# Shaping an antibody interface on a cupin domain protein

The starting design is an antibody Fv that sits on a cupin type-2 domain-containing protein from Actinomycetes, holding it mostly through the three heavy-chain CDR loops. All structures and outcomes described here are computed predictions, and none has been checked by experiment.

Target sequence: MADFVIREWRLDPFPGDQAPLHVHHRGDEAFYVLDGLLDVQDGTTRHRLEPGSLHVVTAGSPHTFATVGDTGARILVIMSPEVDALVAALHSGESSDLASVWEQHHSSLA

Starting design: VH: QVQLQESGPGLVKPSETLSLTCTVSGFSSVGQRWHWVRQAPGKGLEWLGVIQGNGFINYNTPFTSRLTISVDTSKNQFSLKLSSVTAADTAVYYCARLRGTYLAHWGQGTLVTVSS VL: EIVLTQSPDFQSVTPKEKVTITCRASQSIGKELHWYQQKPDQSPKLLIKHASELVSGIPSRFSGSGSGTDFTLTINSLEAEDAATYYCQQLLDLTPTFGQGTKLEIK

A model of the two together, with the target as the first chain:
Amino acid sequence: MADFVIREWRLDPFPGDQAPLHVHHRGDEAFYVLDGLLDVQDGTTRHRLEPGSLHVVTAGSPHTFATVGDTGARILVIMSPEVDALVAALHSGESSDLASVWEQHHSSLA
Amino acid sequence: QVQLQESGPGLVKPSETLSLTCTVSGFSSVGQRWHWVRQAPGKGLEWLGVIQGNGFINYNTPFTSRLTISVDTSKNQFSLKLSSVTAADTAVYYCARLRGTYLAHWGQGTLVTVSS
Amino acid sequence: EIVLTQSPDFQSVTPKEKVTITCRASQSIGKELHWYQQKPDQSPKLLIKHASELVSGIPSRFSGSGSGTDFTLTINSLEAEDAATYYCQQLLDLTPTFGQGTKLEIK
Repeated sequence: MADFVIREWRLDPFPGDQAPLHVHHRGDEAFYVLDGLLDVQDGTTRHRLEPGSLHVVTAGSPHTFATVGDTGARILVIMSPEVDALVAALHSGESSDLASVWEQHHSSLA
Repeated sequence: QVQLQESGPGLVKPSETLSLTCTVSGFSSVGQRWHWVRQAPGKGLEWLGVIQGNGFINYNTPFTSRLTISVDTSKNQFSLKLSSVTAADTAVYYCARLRGTYLAHWGQGTLVTVSS
Repeated sequence: EIVLTQSPDFQSVTPKEKVTITCRASQSIGKELHWYQQKPDQSPKLLIKHASELVSGIPSRFSGSGSGTDFTLTINSLEAEDAATYYCQQLLDLTPTFGQGTKLEIK
């Protein structure tokens, strides 16, 4: 079993955060920028990442991320298989209890 | 450029579930926002809901009890199900992709008629 | 909820006239107002983004202006193919709303 899942995400420009502020209680999550600009909020600090920059959000830290301006961003996200499964479950449309989906993947909204 | 194409049955009986699929050429990962919008004959545009590639969903309030939007990443598709339909749900249904705050790309639309 | 109100609902217009369509928002949306054209039996097409930025490929006779709550779409020297319904749209708080539409017909 792999310890990491790596996904390439192509983020369209959007003026708000790409996800609600949230916490993964198990496993770290990393953001690496391939193109464009990405703001990563980690705790109370926002970090602006340029292409080639990496930021690691440690387990337990509230975080979110956003594109900057009108360009969007292409990024790699490095995460646990559990967090990758959370993303898939949130997309399924088959759960009527989203809070339970977050909890089943040891994550929570902040 | 990204192309979106709606598909599904053109005729649905009252009280049944309307089910549509939007196939996206050039579909990629999380961070994209796909909307459903409909237009009853001779009427204006009515927003139904949005699914983000990260799984967060917002529905227009009148539809929260009847509408389900979902994505199947293995097929590059996202879907709409509207339950308990009536003649008032007869419309052209569009899928569309958001960039910034505007709907940059629209499918060609598909007419769904609700009739006995 | 932010309500967009267009004016007029309908206008019968003559080719080569200057036509103005307005959109008023129920609260300030800055410049985040977008305009679409929908011809009969077609999908909406984006004309103008961010109140005044003309989309590539759209004829220069189309222009937009405004900020805050009051916005205008102008067609300078109307052409026959401009007969269509025009919609304004915003998405400031994650919920898009459309104006009710303005239908232009050729006299």

Binder residues carry H: for the heavy chain or L: for the light chain, and target residues have no prefix. Numbering is sequential along each chain.

Much of the interface follows one target loop. Its Asp12 forms salt bridges with H:Arg97 and H:Arg99 and a backbone hydrogen bond with H:Gly31, while Phe14 lies among H:Arg33, H:Leu98 and L:Leu94. CDR-H1 also rests on the strand bearing Trp9 and Arg10, and CDR-H2 reaches from Gln18 to the helix bearing His91.

## Around Arg10, Phe14 and Gln18

What happens when H:Ser28 to Asp is combined with H:Arg97 to Asn?

Binding is predicted to weaken greatly. In the starting design the serine lies against Arg10 and the arginine pairs with Asp12. The variant cannot be placed reliably on the target. Losing the salt bridge is a plausible cause, although the two mutations are not separated.

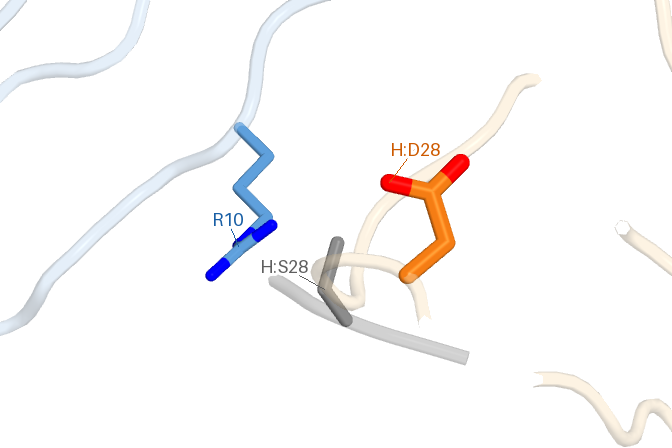
H:Ser28 to Asp beside Arg10, overlaid on the earlier pose, with the old side chain gray, the new one orange and the target blue. Only one of the repeated predictions is pictured each time, with dashes for its possible hydrogen bonds; some don't hold up in repeat predictions, and the text doesn't count them.

How does the starting design respond to H:Ser28 to Trp with H:Asn54 to Asp?

The calculation strongly disfavors the pair and finds no dependable binding arrangement. H:Asn54 originally hydrogen-bonds to the Gln18 backbone, and aspartate would trade its hydrogen-bond donor for a negative charge. That change, or the bulk of tryptophan beside Arg10, could be responsible.

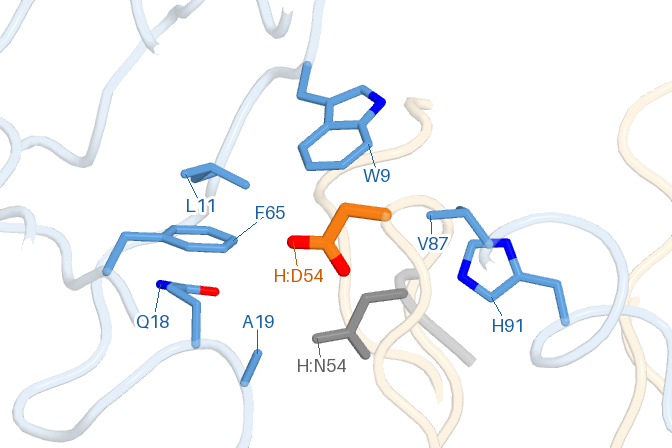
H:Asn54 to Asp among Trp9, Leu11, Gln18, Phe65, Val87 and His91.

What does L:Leu94 to Tyr do by itself?

It is predicted to impair binding severely. The leucine gives Phe14 a nonpolar surface to rest on, and a larger, more rigid ring may not fit that arrangement. The variant's placement is too uncertain to confirm this.

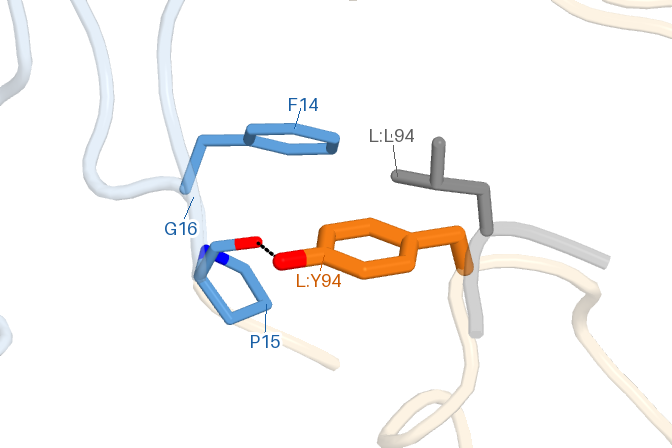
L:Leu94 to Tyr near Phe14, Pro15 and Gly16.

What if L:Leu94 to Tyr comes with H:Asn54 to Phe?

This pair is predicted to strengthen binding, and both mutations enter the best design so far. H:Phe54 gives up the hydrogen bond to Gln18, keeps its backbone bond to His91, and settles among Gln18, Ala19, Phe65, Val87 and Leu90. L:Tyr94 has no lasting target contact here, H:Ser28 leaves Arg10, and H:Gly53 loses its bond to His91.

Since the tyrosine alone is disfavored, the gain points to the phenylalanine. Its ring probably fills a largely hydrophobic pocket that suits neither asparagine nor aspartate as well.

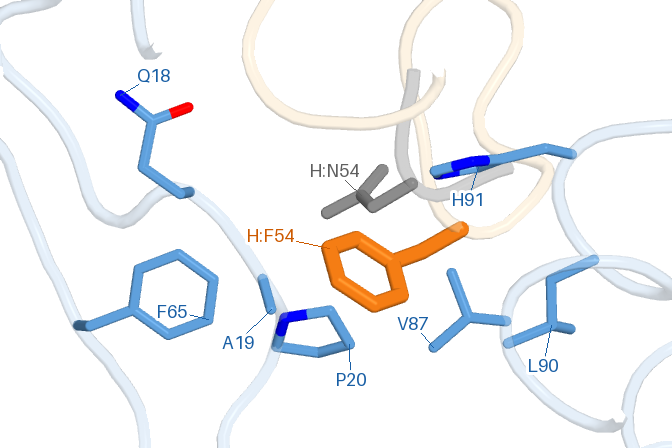
H:Asn54 to Phe among Gln18, Ala19, Phe65, Val87, Leu90 and His91.

## Where CDR-H1 and CDR-H2 meet the target backbone

What follows from H:Gly31 to Tyr together with H:Leu98 to Thr?

Predicted binding is far weaker than for the best design so far, and no trustworthy pose emerges. The glycine bonds backbone to backbone with Asp12, an approach that may leave little room for a side chain. Threonine would also offer Phe14 less nonpolar surface than leucine does.

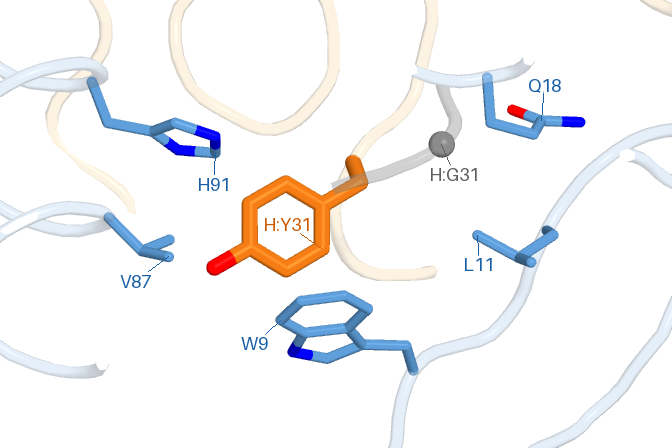
H:Gly31 to Tyr with Trp9, Leu11, Gln18, Val87 and His91.

How do H:Gly53 to His and H:Gly55 to His fare?

They are disfavored by the calculation. H:Gly53 only grazes His91, and its replacement does little more, brushing Val87 and His91. H:His55 meets Gly93 but lacks the glycine's backbone bond to Leu90. H:Ser29 also loses its bond to His91, and H:Phe54 its contact with Gln18, suggesting that the added bulk disturbs the surrounding fit.

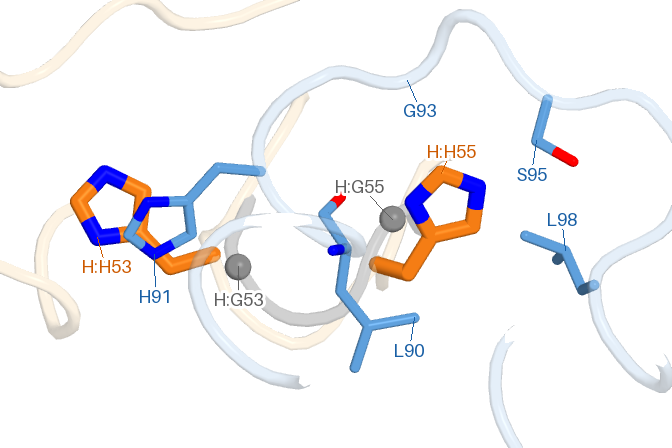
H:Gly53 to His and H:Gly55 to His near Leu90, His91 and Gly93.

What is the effect of H:Gly55 to Val alone?

The mutation is predicted to weaken binding sharply, leaving the binder's position unresolved. Glycine allows close approaches and backbone angles that branched valine resists, and the bond to the Leu90 backbone may depend on them. That would also fit the histidine result.

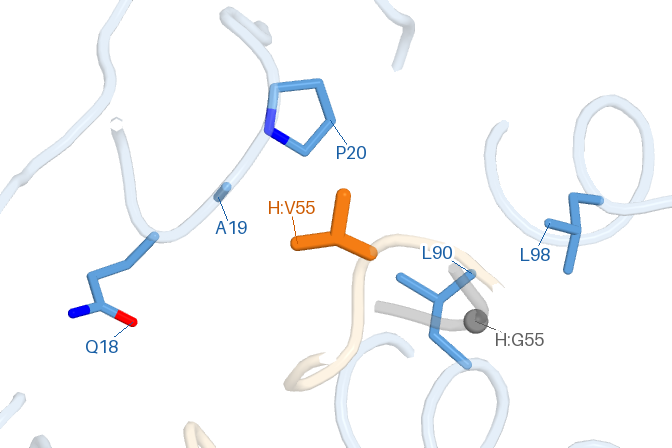
H:Gly55 to Val, overlaid on the earlier pose, near Gln18, Ala19, Pro20, Leu90 and Leu98.

What about H:Ser29 to His with H:Gly31 to Leu?

This design is strongly disfavored by the calculation, and its contacts cannot be read with confidence. Both original residues use their backbones, H:Ser29 to bond with His91 and H:Gly31 with Asp12. Larger side chains may keep CDR-H1 from lying close enough.

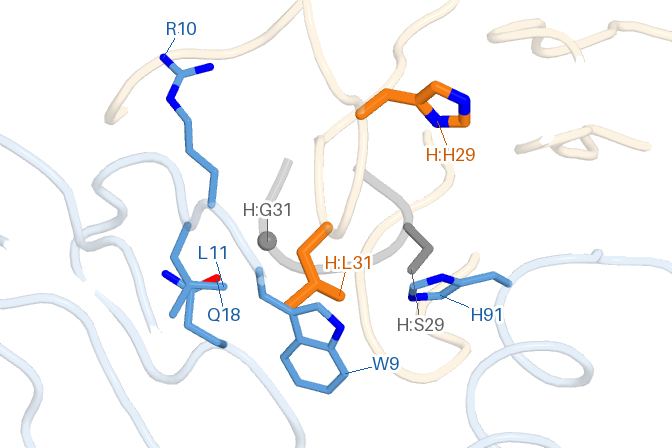
H:Ser29 to His and H:Gly31 to Leu with Trp9, Arg10, Leu11, Gln18 and His91.

Where do H:Arg33 to Pro and H:Gly53 to Ser lead?

They are predicted to impair binding heavily, with no reliable pose. The arginine lies against Phe14 and hydrogen-bonds to Gln18, whereas the glycine merely skims His91. Proline is the likelier cause, since it removes that long side chain and constrains the backbone.

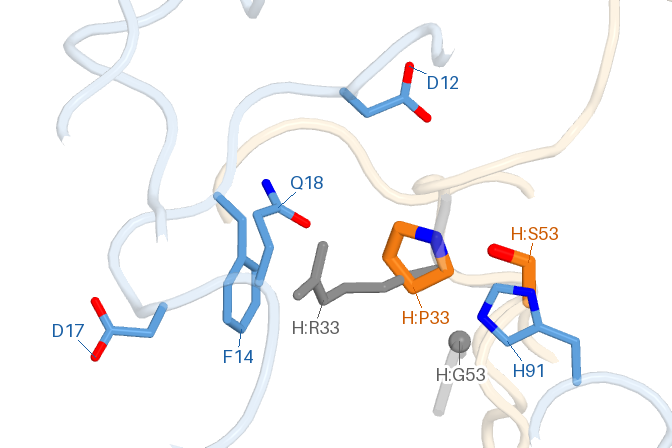
H:Arg33 to Pro and H:Gly53 to Ser, overlaid on the earlier pose, near Phe14, Asp17, Gln18 and His91.

How does H:Gly31 to Asn work alongside H:Leu98 to Val?

Binding is predicted to be much weaker. The asparagine touches Leu11 and hydrogen-bonds to Gln18 and the Asp12 backbone, but the glycine's backbone-to-backbone bond is gone. The shorter valine loses hold of Phe14.

The binder also shifts. H:Val30 gains a bond to Arg10 and H:Phe56 meets Gln18 and Ala19, while H:Ser29 and H:Arg33 lose hydrogen bonds and H:Phe54 leaves Leu90. The new contacts apparently do not repay those displaced.

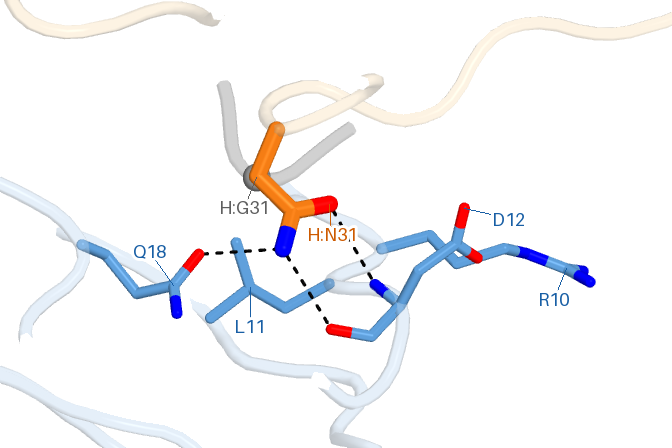
H:Gly31 to Asn beside Arg10, Leu11, Asp12 and Gln18.

## Around Asp12 and Asp70

What does H:Gln32 to Ser change?

It is predicted to improve binding and joins the best design so far. Glutamine only brushes Arg10 and Asp12, whereas serine hydrogen-bonds to Asp12. Its short side chain probably holds a hydroxyl at a suitable distance with little flexibility to lose. Elsewhere, H:Phe27 comes against Arg10 and H:Thr73 against His91, although H:Ser29 loses its His91 bond and H:Phe54 its Leu90 contact.

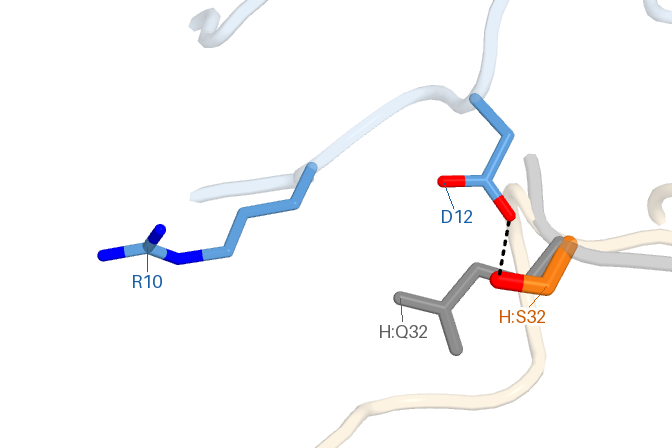
H:Gln32 to Ser beside Arg10 and Asp12.

What comes of H:Val30 to His with H:Tyr102 to Lys?

The pair is predicted to weaken binding. Histidine touches Trp9 and His91 as valine does, and lysine turns a glancing contact with Asp70 into a salt bridge. H:Gln52, H:Gly53 and L:His50 gain hydrogen bonds too. However, L:Lys49 loses its own bridge to Asp70, and H:Gly31 its backbone bond to Asp12. One salt bridge thus replaces another, and the lost backbone bond may tip the balance.

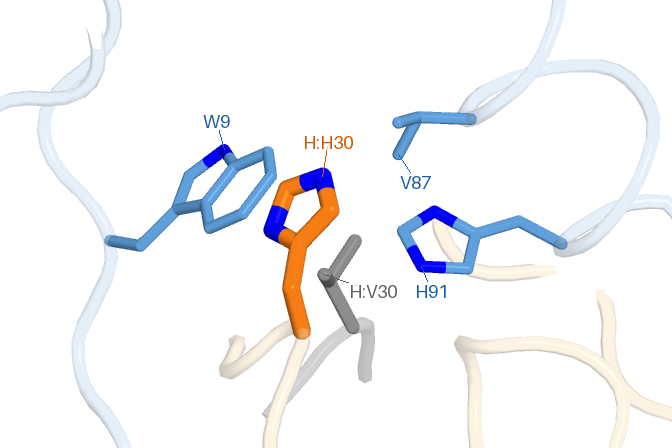
H:Val30 to His near Trp9, Val87 and His91.

How do H:Gly100 to Asp and L:Lys49 to Asn compare with the best design so far?

Predicted binding is about the same, and neither mutation is kept. Aspartate preserves the glycine's backbone bond to Pro13, so this position appears to have room for a side chain. Asparagine gives up the salt bridge to Asp70, which either matters little or is offset by the other mutation.

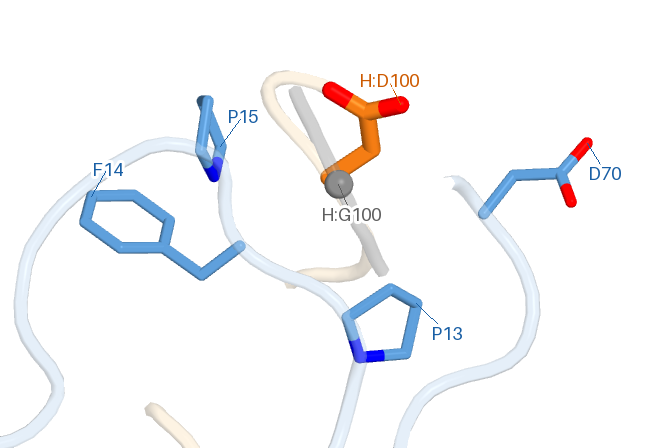
H:Gly100 to Asp with Pro13, Phe14, Pro15 and Asp70.

What happens with H:Gly31 to Thr and H:Ser32 to His?

The calculation disfavors them by a wide margin. Threonine touches Leu11, and histidine leans on Asp12 while bonding to the Arg10 backbone, but neither keeps its predecessor's hydrogen bond to Asp12. Those losses seem to outweigh the new contacts, including H:Phe56 with Leu109 and L:His50 with Asp70.

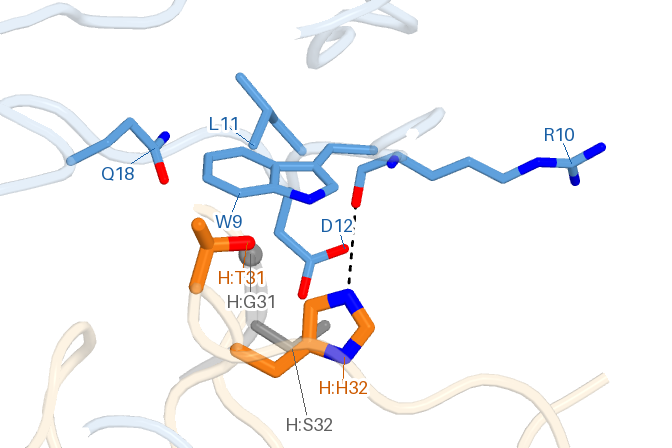
H:Gly31 to Thr and H:Ser32 to His along Trp9, Arg10, Leu11 and Asp12.

What is the result of H:Asn58 to His with H:Arg99 to Trp?

The calculation favors this design, which becomes the best so far with both mutations. Tryptophan gives up arginine's salt bridge to Asp12, lies against Asp12 and Pro13, and hydrogen-bonds to the Asp70 backbone. The bridge from L:Lys49 to Asp70 disappears as well.

An indole offers both a flat face for proline and a hydrogen-bond donor, and H:Arg97 remains to pair with Asp12. Neither H:Asn58 nor H:His58 holds a stable target contact, so tryptophan is the likelier contributor, though it is not tested alone.

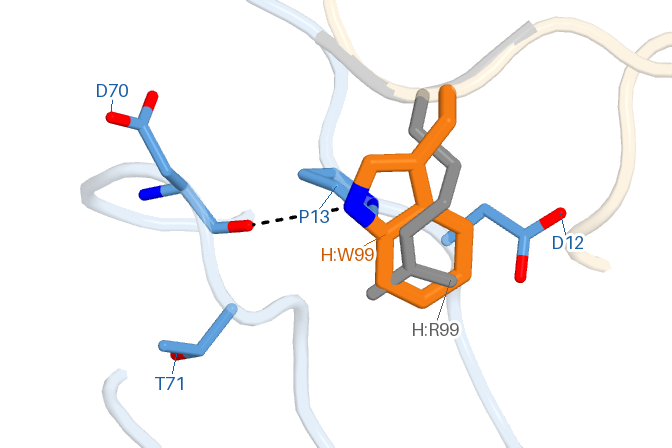
H:Arg99 to Trp among Asp12, Pro13, Asp70 and Thr71.

## Between Gln18 and His91

What do H:Gly53 to Ser and L:Leu92 to Asp bring?

They leave predicted binding essentially unchanged and are not carried forward. In the best design so far, H:Gly53 bonds to the His91 backbone, and serine instead bonds to the backbone and side chain of Gln18. Neither L:Leu92 nor L:Asp92 engages the target consistently. H:Phe54 loses contact with Ala19, and L:Tyr94 loses the contact it has by now made with Phe14, so gains and losses may cancel.

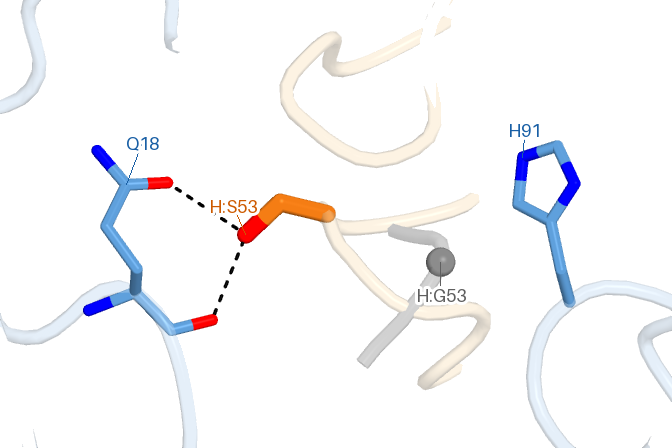
H:Gly53 to Ser with Gln18 and His91.

## The interface as a whole

The best design overall carries H:Gln32 to Ser, H:Asn54 to Phe, H:Asn58 to His, H:Arg99 to Trp and L:Leu94 to Tyr. The calculation strongly favors it over the start and models its interface with confidence.

Final design: VH: QVQLQESGPGLVKPSETLSLTCTVSGFSSVGSRWHWVRQAPGKGLEWLGVIQGFGFIHYNTPFTSRLTISVDTSKNQFSLKLSSVTAADTAVYYCARLWGTYLAHWGQGTLVTVSS VL: EIVLTQSPDFQSVTPKEKVTITCRASQSIGKELHWYQQKPDQSPKLLIKHASELVSGIPSRFSGSGSGTDFTLTINSLEAEDAATYYCQQLLDYTPTFGQGTKLEIK

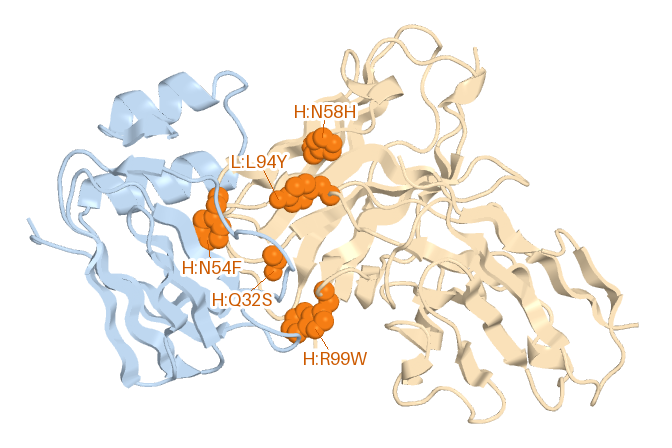
The final complex, with the target pale blue, the binder pale orange and side chains that differ from the start as orange spheres.

What does this target want from a binder?

The predictions favor an aromatic, nonpolar side chain at H:54, where phenylalanine ends up among Trp9, Leu11, Gln18, Ala19, Phe65 and Val87. Around Asp12 they favor a close backbone at H:Gly31, a short hydrogen-bond donor at H:Ser32 and a retained positive charge at H:Arg97. The preferred design also lays H:Trp99 against Pro13 and surrounds Phe14 with H:Arg33, H:Leu98 and L:Tyr94, although that tyrosine is disfavored on its own.

The predictions argue against replacing H:Gly55 or H:Gly31, shortening H:Leu98, or putting proline at H:33. Among these, only H:Gly55 is tested by a lone mutation, so the other warnings are less certain. Serine at H:53 and aspartate at H:100 appear tolerated, and salt bridges to Asp70 show no clear benefit. Overall, the calculations favor filling the hydrophobic pocket while preserving the close backbone fit at Asp12, and disfavor extra contacts gained at the expense of that fit.